# Tuning a nanobody against a ParB-like nuclease domain

The target is a ParB-like nuclease domain-containing protein from Cytophagales, and this sequence may be just one domain of it.

Target sequence: MNLKAQLLELIKAEELDLLSSHKTLSLPVIERIYKKMRLNLRFGSIQVDKDIILNGHHRYLASRLANFPVDQVPGIKTAAKELIEWQNVELVEDDWDTEAKIRYLNKEDARYNDMSLEELLAKLDTIN

The site combines a helical stretch from Ala100 to Tyr112, a loop from Arg42 to Ser45, and nearby residues including Gln47, Asn55 and Arg59. The binder is a 118-residue nanobody, numbered sequentially rather than by an antibody scheme.

Starting nanobody: EVQLVESGGGLVQPGGSLRLSCTASGMILEFYDMGWYRQAPGNQRELAATIFSYGRIDYADSVKGRFTISRDKNTVYLQMNSLKPEDTAVYYCHLQDEYGSRPLPDYWGQGTQVTVSS

Predicted structure:
């Protein structure tokens, strides 16, 4: 079952305890985070206001797929944030990250997790 | 180390214009989501405008059509036209990255005061 189908099943089963403030999310971004979570890389907290995600939507969905706990911290409250039920969030196939950003994030993630870029890339190749 | 420095605030009459600038040293702006938040006395800090790393731009309904966010290499801008007294606030430049594994880095500027008064 592909990643989109797994996410749709989580949404359908109502197993998501937080709500979105974004109408669309990028599946390729979620997948890259998910693979890093499967490698047990460290991830920072997501920002919430009560039960609404303010920042960290892609990390949240990836964490639920990977059964990877991510801490929650209060974010900066805003009057303009919309509450969006997950069944109304569009999971798009468009990759929101450029190749340059993907390389940048891999370098930063490797450093944060005390490995070389080469080590991280090699570990990522073992996932799938 | 990342530093965000805002400028361009000031006192302006209703209907006037201001252009805020935020300079980010030590980073590649295109890799981050950047935004302008504002906080009036007694209110919560609220989003005014965001420009995402992938190019999408979002505005709060209260400023749509009047404010324009843009960026170049090391600077993000907020062009504010048709200013109203309700726009009076401290405006903060904000930078974040939703996608990386490291702890969520909320980088905030010190804020710049915008006052719209006759």
């Amino acid at each position: 079952m592909n990643l989109k189908a797994q996410l749709l099943e989580l949404i359908k089963a109502e197993e998501l305890d937080l709500l979105s403030s974004h109408k669309t999310l990028s599946l390729p971004v979620i997948e890259r985070i998910y693979k890093k979570m499967r490698l047990n890389l460290r991830f920072g907290s997501i920002q919430v206001d009560k039960d609404i995600i303010l920042n960290g939507h892609h990390r949240y969905l990836a964490s639920r797929l990977a059964n990877f706990p991510v801490d929650q911290v209060p974010g900066i409250k805003t009057a303009a944030k919309e509450l969006i039920e997950w069944q109304n969030v569009e999971l798009v196939e468009d990759d929101w990250d450029t190749e340059a950003k993907i390389r940048y994030l891999n370098k930063e993630d490797a450093r944060y997790n005390d490995m070389s870029l080469e080590e991280l890339l090699a570990k990522l190749d073992t996932i799938n | 180390e990342v530093q965000l420095v805002e400028s361009g605030g000031g006192l302006v009459q209703p209907g006037g214009s201001l252009r805020l600038s935020c300079t980010a040293s030590g980073m590649i702006l295109e890799f981050y989501d950047m935004g302008w938040y504002r906080q009036a006395p007694g209110n919560q800090r609220e989003l005014a405008a965001t420009i995402f790393s992938y190019g999408r731009i979002d505005y709060a309904d209260s400023v749509k059509g009047r404010f324009t966010i843009s960026r170049d290499k090391n600077t993000v801008y907020l062009q504010m036209n048709s200013l109203k007294p309700e726009d009076t606030a401290v405006y903060y430049c904000h930078l974040q990255d939703e996608y990386g594994s490291r702890p969520l880095p909320d980088y905030w500027g010190q804020g710049t005061q915008v006052t719209v008064s006759s």

All structures and binding outcomes here are computed predictions, not measurements. Every mutation is in the nanobody, and each mutant is compared with its parent, the best design so far.

## 1. What do Phe31 to Tyr and Ser101 to Pro do?

Predicted binding hardly changes. In CDR1, Tyr31 keeps phenylalanine's contacts with the target's Lys101 and Tyr104 but loses Ala100. In CDR3, proline gives up serine's hydrogen bonds to the target's Arg42, Asp109 and Asn113, suggesting that these are dispensable. The parent stays.

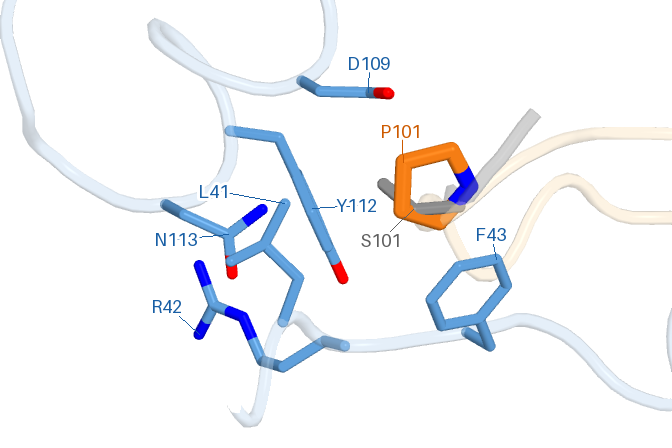
Ser101 to Pro near the target's Arg42, Asp109 and Asn113, with the old side chain gray, the new one orange and target residues blue. In every panel, a dashed line is a polar contact in that particular model; some don't hold up in repeat predictions, and the text doesn't count them.

## 2. How does Ser101 to Pro fare with Pro103 to Gly?

This mutant ranks level with the parent and is set aside. Pro101 rests against the target's Asp109, again without serine's hydrogen bonds. Further along CDR3, glycine removes the ring that lay against the target's Tyr112, at no evident net cost.

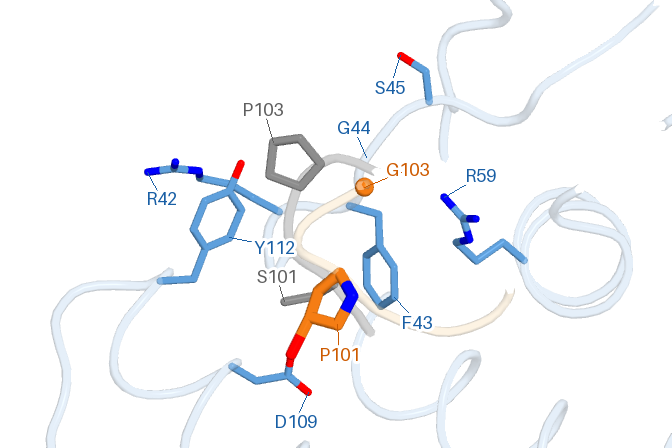
Ser101 to Pro and Pro103 to Gly, with the target's Gly44, Asp109 and Tyr112.

## 3. What happens with Ser53 to Arg and Arg56 to Tyr?

Predicted binding is far weaker, and the complex can no longer be placed reliably. Both positions are in CDR2. Ser53 hydrogen-bonds to the target's Lys101 in the parent, while Arg56 has no consistent partner. A long, positive arginine beside that lysine is a plausible culprit, though neither mutation is tested alone.

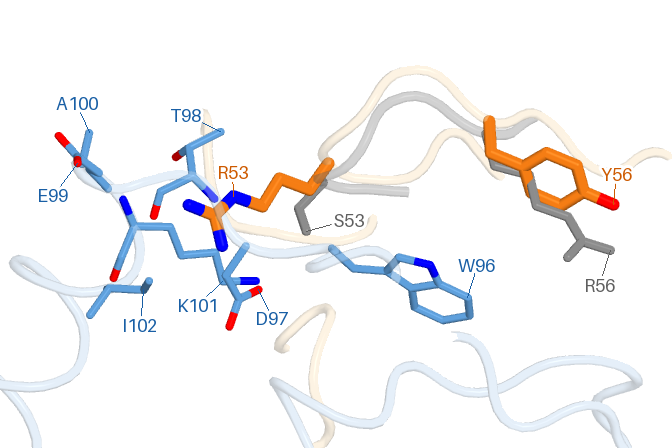
Ser53 to Arg and Arg56 to Tyr, overlaid on the parent's pose near the target's Trp96, Asp97 and Lys101.

## 4. Where do Tyr54 to Arg and Glu98 to Asp lead?

They bring a predicted gain, and this mutant becomes the parent. In CDR2, Arg54 lies against the target's Trp96 as tyrosine did, and its charge adds a salt bridge to Asp94. In CDR3, the shorter Asp98 loses glutamate's hydrogen bonds to the target's His57 and His58 but keeps the backbone bond to Arg59.

The nanobody also shifts, bringing its framework against the target's Thr78 and Ala79. Either mutation could be responsible.

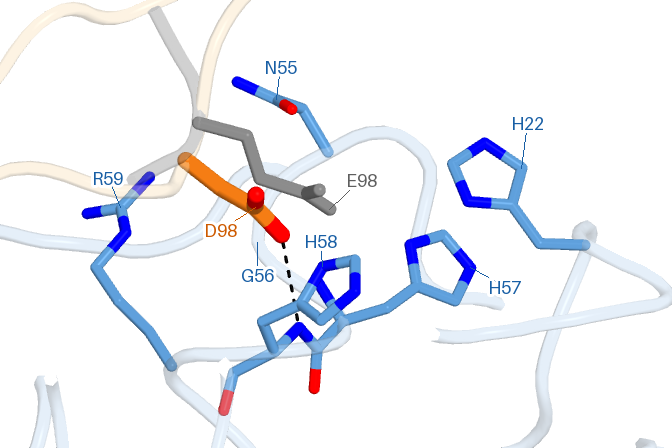
Glu98 to Asp beside the target's Gly56, His57, His58 and Arg59.

## 5. What comes of Gly100 to Ala and Leu104 to Tyr?

The ranking is essentially unchanged, so the parent stays. Like glycine, Ala100 only grazes the target's Phe43 and Arg59. The nanobody's position 104 finds no lasting partner with either side chain, so these CDR3 mutations seem to add little useful surface.

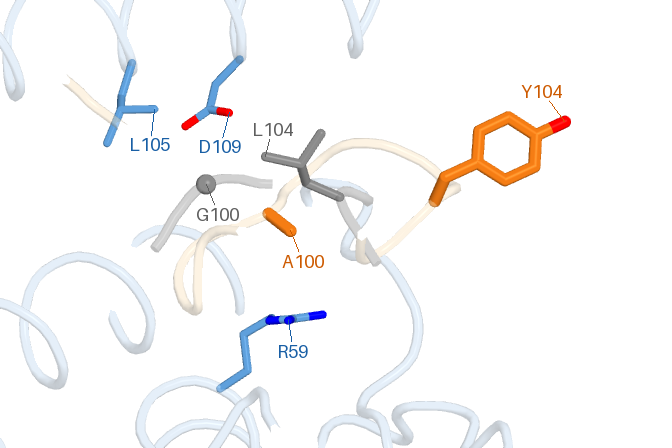
Gly100 to Ala and Leu104 to Tyr, with the target's Arg59, Leu105 and Asp109.

## 6. What if Asp98, Tyr99 and Ser101 all change to Arg?

The result is a large predicted loss, with no dependable binding geometry. In the parent, these CDR3 residues meet the target at Arg59, at Val29 and His58, and at Phe43 and Asp109, respectively. Three bulky cations may crowd this area and be repelled by the target's Arg42 and Arg59.

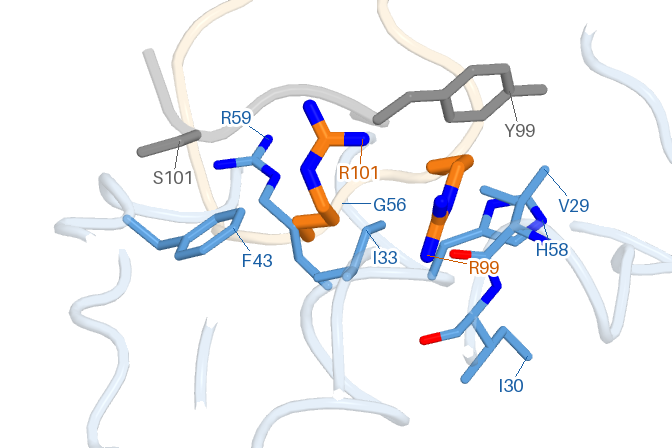
Ser101 to Arg and Tyr99 to Arg, overlaid on the parent's pose near the target's Val29, Phe43, His58 and Arg59.

## 7. How do Ser53 to Asp and Ser101 to Gly work out?

The mutant ranks far worse. Asp53 forms a salt bridge with the target's Lys101, but also sits near the target's negative Asp97, which may offset the attraction. Gly101 retains only a backbone hydrogen bond to the target's Asp109. With no side chain, it may also leave CDR3 too flexible.

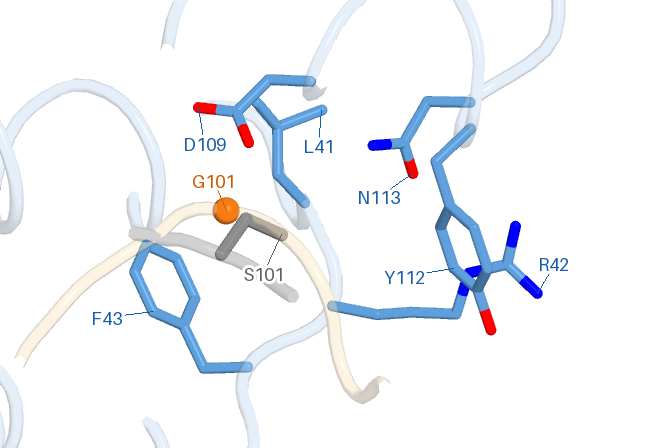
Ser101 to Gly among the target's Arg42, Phe43, Asp109 and Asn113.

## 8. What follows from Tyr99 to Leu and Asp106 to Val?

Predicted binding is weaker. Leu99 preserves tyrosine's contacts with the target's Val29 and His58 but no longer reaches Asp97. Near the end of CDR3, valine loses aspartate's contact with the target's Gln47, a polar partner poorly suited to a greasy side chain. The pair alone cannot show which change costs more.

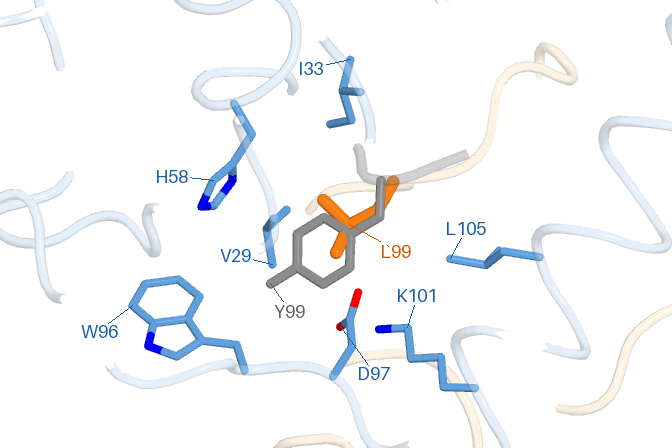
Tyr99 to Leu, with the target's Val29, His58 and Asp97.

## 9. What is the effect of Tyr32 to Glu and Pro105 to Ile?

This pair ranks worse. In CDR1, Tyr32 lies against the target's Tyr104 and hydrogen-bonds to it, whereas Glu32 meets His22 and Asn55 in a shifted pose. Neighboring Phe31 loses the target's Ala100 and Lys101, suggesting a loosened hold on the helix. In CDR3, Ile105 loses proline's faint contact with the target's Gln47.

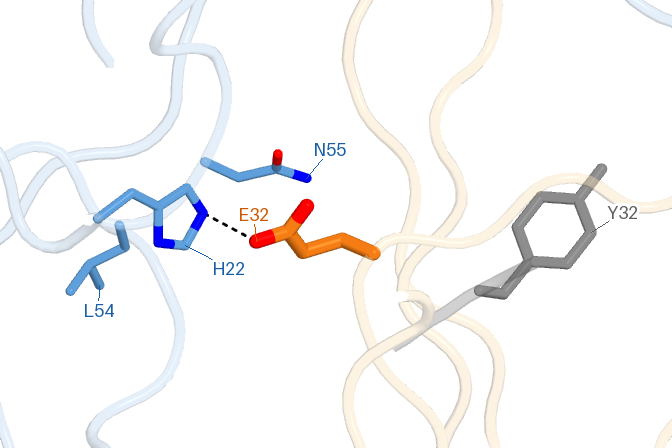
Tyr32 to Glu near the target's His22, Leu54 and Asn55, with the parent overlaid on the new pose.

## 10. How does Asp98 to Trp combine with Tyr99 to Leu?

There is no clear predicted change, and the parent is kept. Trp98 maintains the backbone hydrogen bond to the target's Arg59 and adds one to Asn55, so its main chain may matter more than its side chain. Leu99 trades the target's Asp97 for the nonpolar Leu105. Leucine is thus tolerated in this pairing, which casts some suspicion on Val106 in mutant 8.

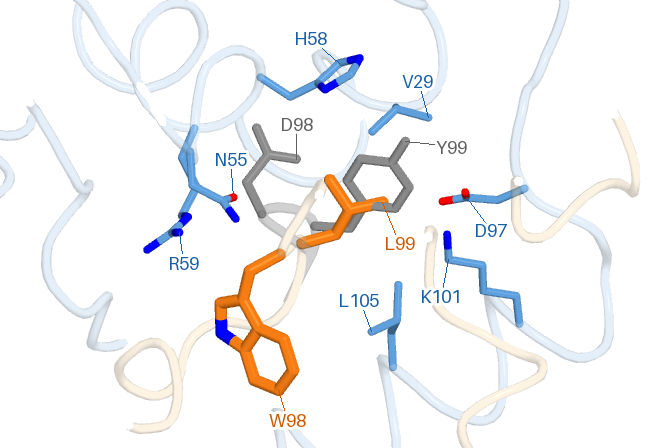
Tyr99 to Leu and Asp98 to Trp, with the target's Val29, Asn55, Arg59 and Leu105.

## 11. What about Ile28 to Tyr, Tyr99 to Asp and Ser101 to His?

Together they produce a large predicted loss. In CDR1, Tyr28 touches the target's Tyr104 just as isoleucine does. The pose shifts, and His101 reaches the target's Ile33, Lys36 and Leu105. Asp99, however, gives up the ring's contacts and puts negative charge near the target's Asp97, a likely contributor to the loss.

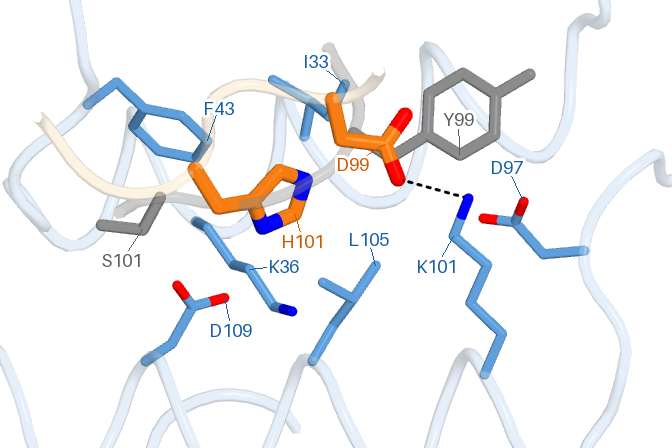
Ser101 to His and Tyr99 to Asp, with the target's Ile33, Lys36, Asp97 and Leu105.

## 12. What do Ser53 to Thr and Asp97 to Val change?

Predicted binding becomes much weaker. In the parent, the target's Lys101 has a hydrogen bond with Ser53 and a salt bridge with the nanobody's Asp97 in CDR3. Both disappear, as does its bond to the backbone of Phe31. Leaving this charged group without those polar partners probably hurts.

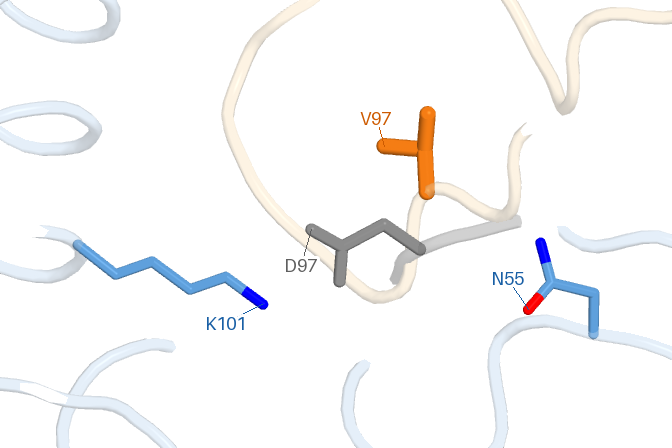
Asp97 to Val beside the target's Asn55 and Lys101.

## 13. How do Tyr32 to Phe and Asp106 to Asn compare with the parent?

They rank better, and both carry forward. Without the hydroxyl, Phe32 cannot hydrogen-bond to the target's Tyr104, but its ring now lies against Lys101 and Leu105 as well. Asn106 loses contact with the target's Gln47, and Ser53 lets go of Lys101. Broader nonpolar contact at position 32 is a reasonable explanation, though it is not isolated.

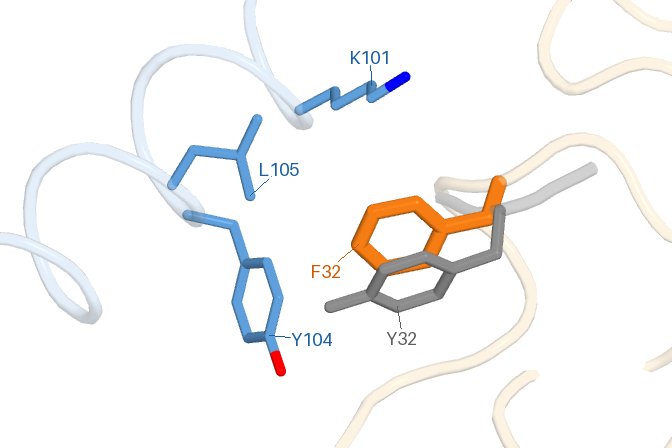
Tyr32 to Phe against the target's Lys101, Tyr104 and Leu105.

## 14. What results from Phe32 to His, Tyr99 to His and Ser101 to Glu?

The ranking falls sharply. His32 hydrogen-bonds to the target's Tyr104 but loses Lys101 and Leu105. His99 gains contact with the target's Ile33 and Phe43, while Glu101 leaves Asp109 and lies along the Arg42 loop. The pose shifts and framework contacts are lost. Glutamate may be a poor neighbor for the acidic Asp109, but all three mutations remain suspects.

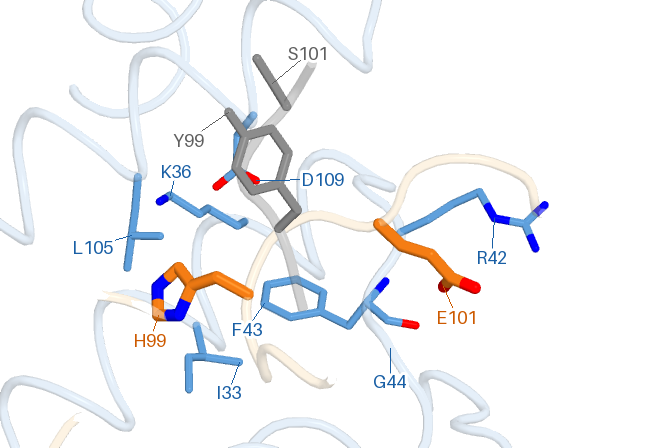
Tyr99 to His and Ser101 to Glu near the target's Arg42, Phe43 and Asp109, with the parent overlaid on the new pose.

## 15. Where do Ser101 to Val, Arg102 to Leu and Asn106 to Asp take the design?

Predicted binding is far stronger, making this the new parent. As the pose shifts, Val101 exchanges most of serine's hydrogen bonds for close contact with the target's Leu105, Glu108, Asp109 and Tyr112. A compact nonpolar side chain seems to suit this helix face.

Leu102 gives up arginine's salt bridge to the target's Glu108, but also removes a positive charge near Arg111, and its backbone bonds to Arg42. The restored Asp106 hydrogen-bonds to the target's Gln47. The credit belongs to the three together.

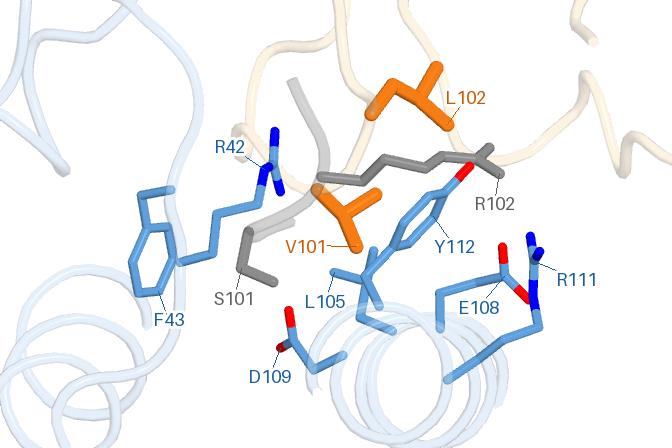
Ser101 to Val and Arg102 to Leu, with the target's Arg42, Leu105, Glu108, Arg111 and Tyr112.

## 16. What happens with Asp97 to Thr and Pro105 to Gly?

The mutant ranks far below its parent. Thr97 keeps a backbone hydrogen bond to the target's Arg59 but loses the one to Asn55, and Gly105 only skims Gln47, where proline sat snugly. The pose moves, separating the target's Lys101 from Ser53 and Asp98. The original residues may help hold CDR3 in shape.

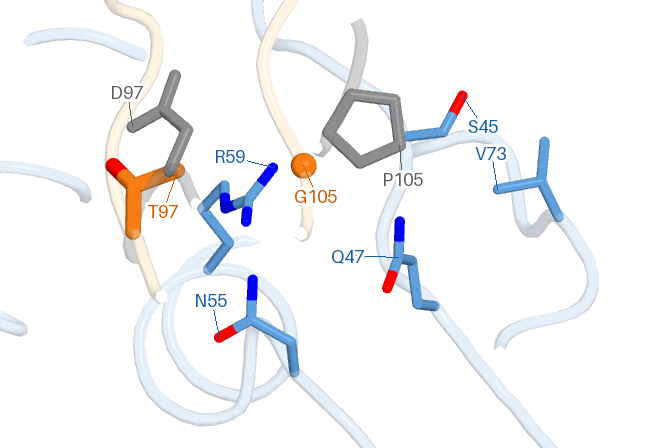
Asp97 to Thr and Pro105 to Gly, with the target's Gln47, Asn55 and Arg59.

## 17. How does Phe31 to Tyr fare with Asp106 to Trp?

A large predicted loss follows. Tyr31 retains phenylalanine's contacts with the target's Ala100, Lys101 and Tyr104. Trp106 loses the hydrogen bond to the target's Gln47 and finds no replacement, while a shifted pose separates Arg54 from the target's Trp96. Since Tyr31 is tolerated in mutant 1, the bulky tryptophan is the likelier cause.

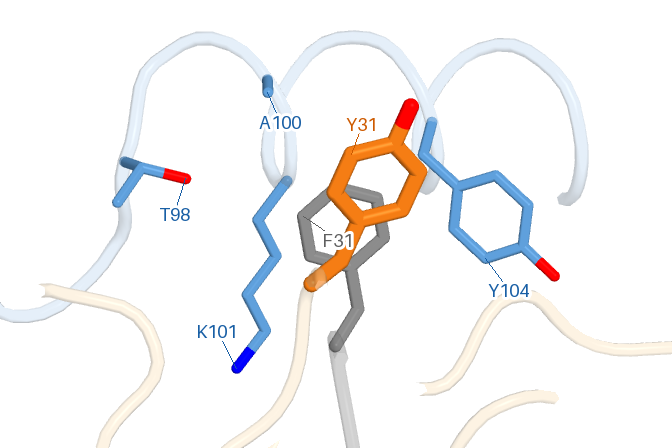
Phe31 to Tyr beside the target's Ala100, Lys101 and Tyr104.

## What this target wants from a binder

The best design is mutant 15, which ranks far better than the start and has a confidently predicted interface. It carries Tyr32 to Phe, Tyr54 to Arg, Glu98 to Asp, Ser101 to Val and Arg102 to Leu.

Final nanobody: EVQLVESGGGLVQPGGSLRLSCTASGMILEFFDMGWYRQAPGNQRELAATIFSRGRIDYADSVKGRFTISRDKNTVYLQMNSLKPEDTAVYYCHLQDDYGVLPLPDYWGQGTQVTVSS

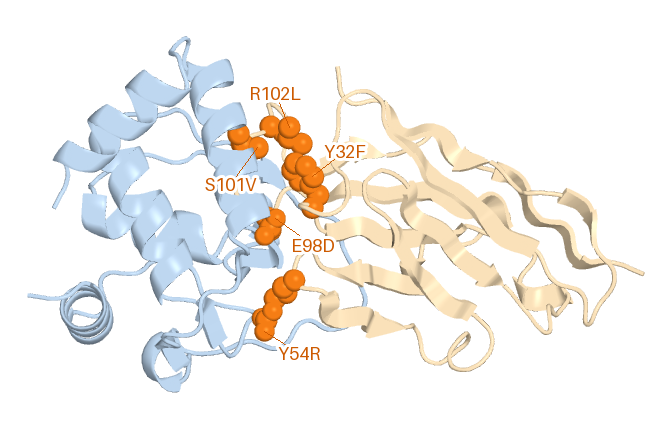
The final complex, with the target pale blue, the nanobody pale orange and side chains that differ from the start as orange spheres.

Because the mutations come in groups, preferences at single positions are inferences. In CDR1, the predictions favor nonpolar residues around the target's Tyr104: Ile28 and aromatic rings at 31 and 32. In CDR2, they favor a small Ser53 beside the target's Lys101, with Arg54 against Trp96.

CDR3 carries much of the interface. Its backbone bonds to the target's Asn55 and Arg59 through positions 97 to 99, and to Gly44 and Arg42 through 100 to 102. Asp98 pairs with the target's Lys101. Tyr99 fits against the target's Ile33, Phe43 and Leu105 while hydrogen-bonding to Lys36 and Asp109. The predictions favor nonpolar Val101 and Leu102 together, along with Asp97, Pro105 and a small polar residue at 106, near the target's Gln47.

They disfavor the combinations that put a charge at 99 or 101, replace Ser53, Asp97 or Pro105, put glutamate or histidine at 32, or make 106 hydrophobic. A new salt bridge is no guarantee of a predicted gain, especially with a like charge next door.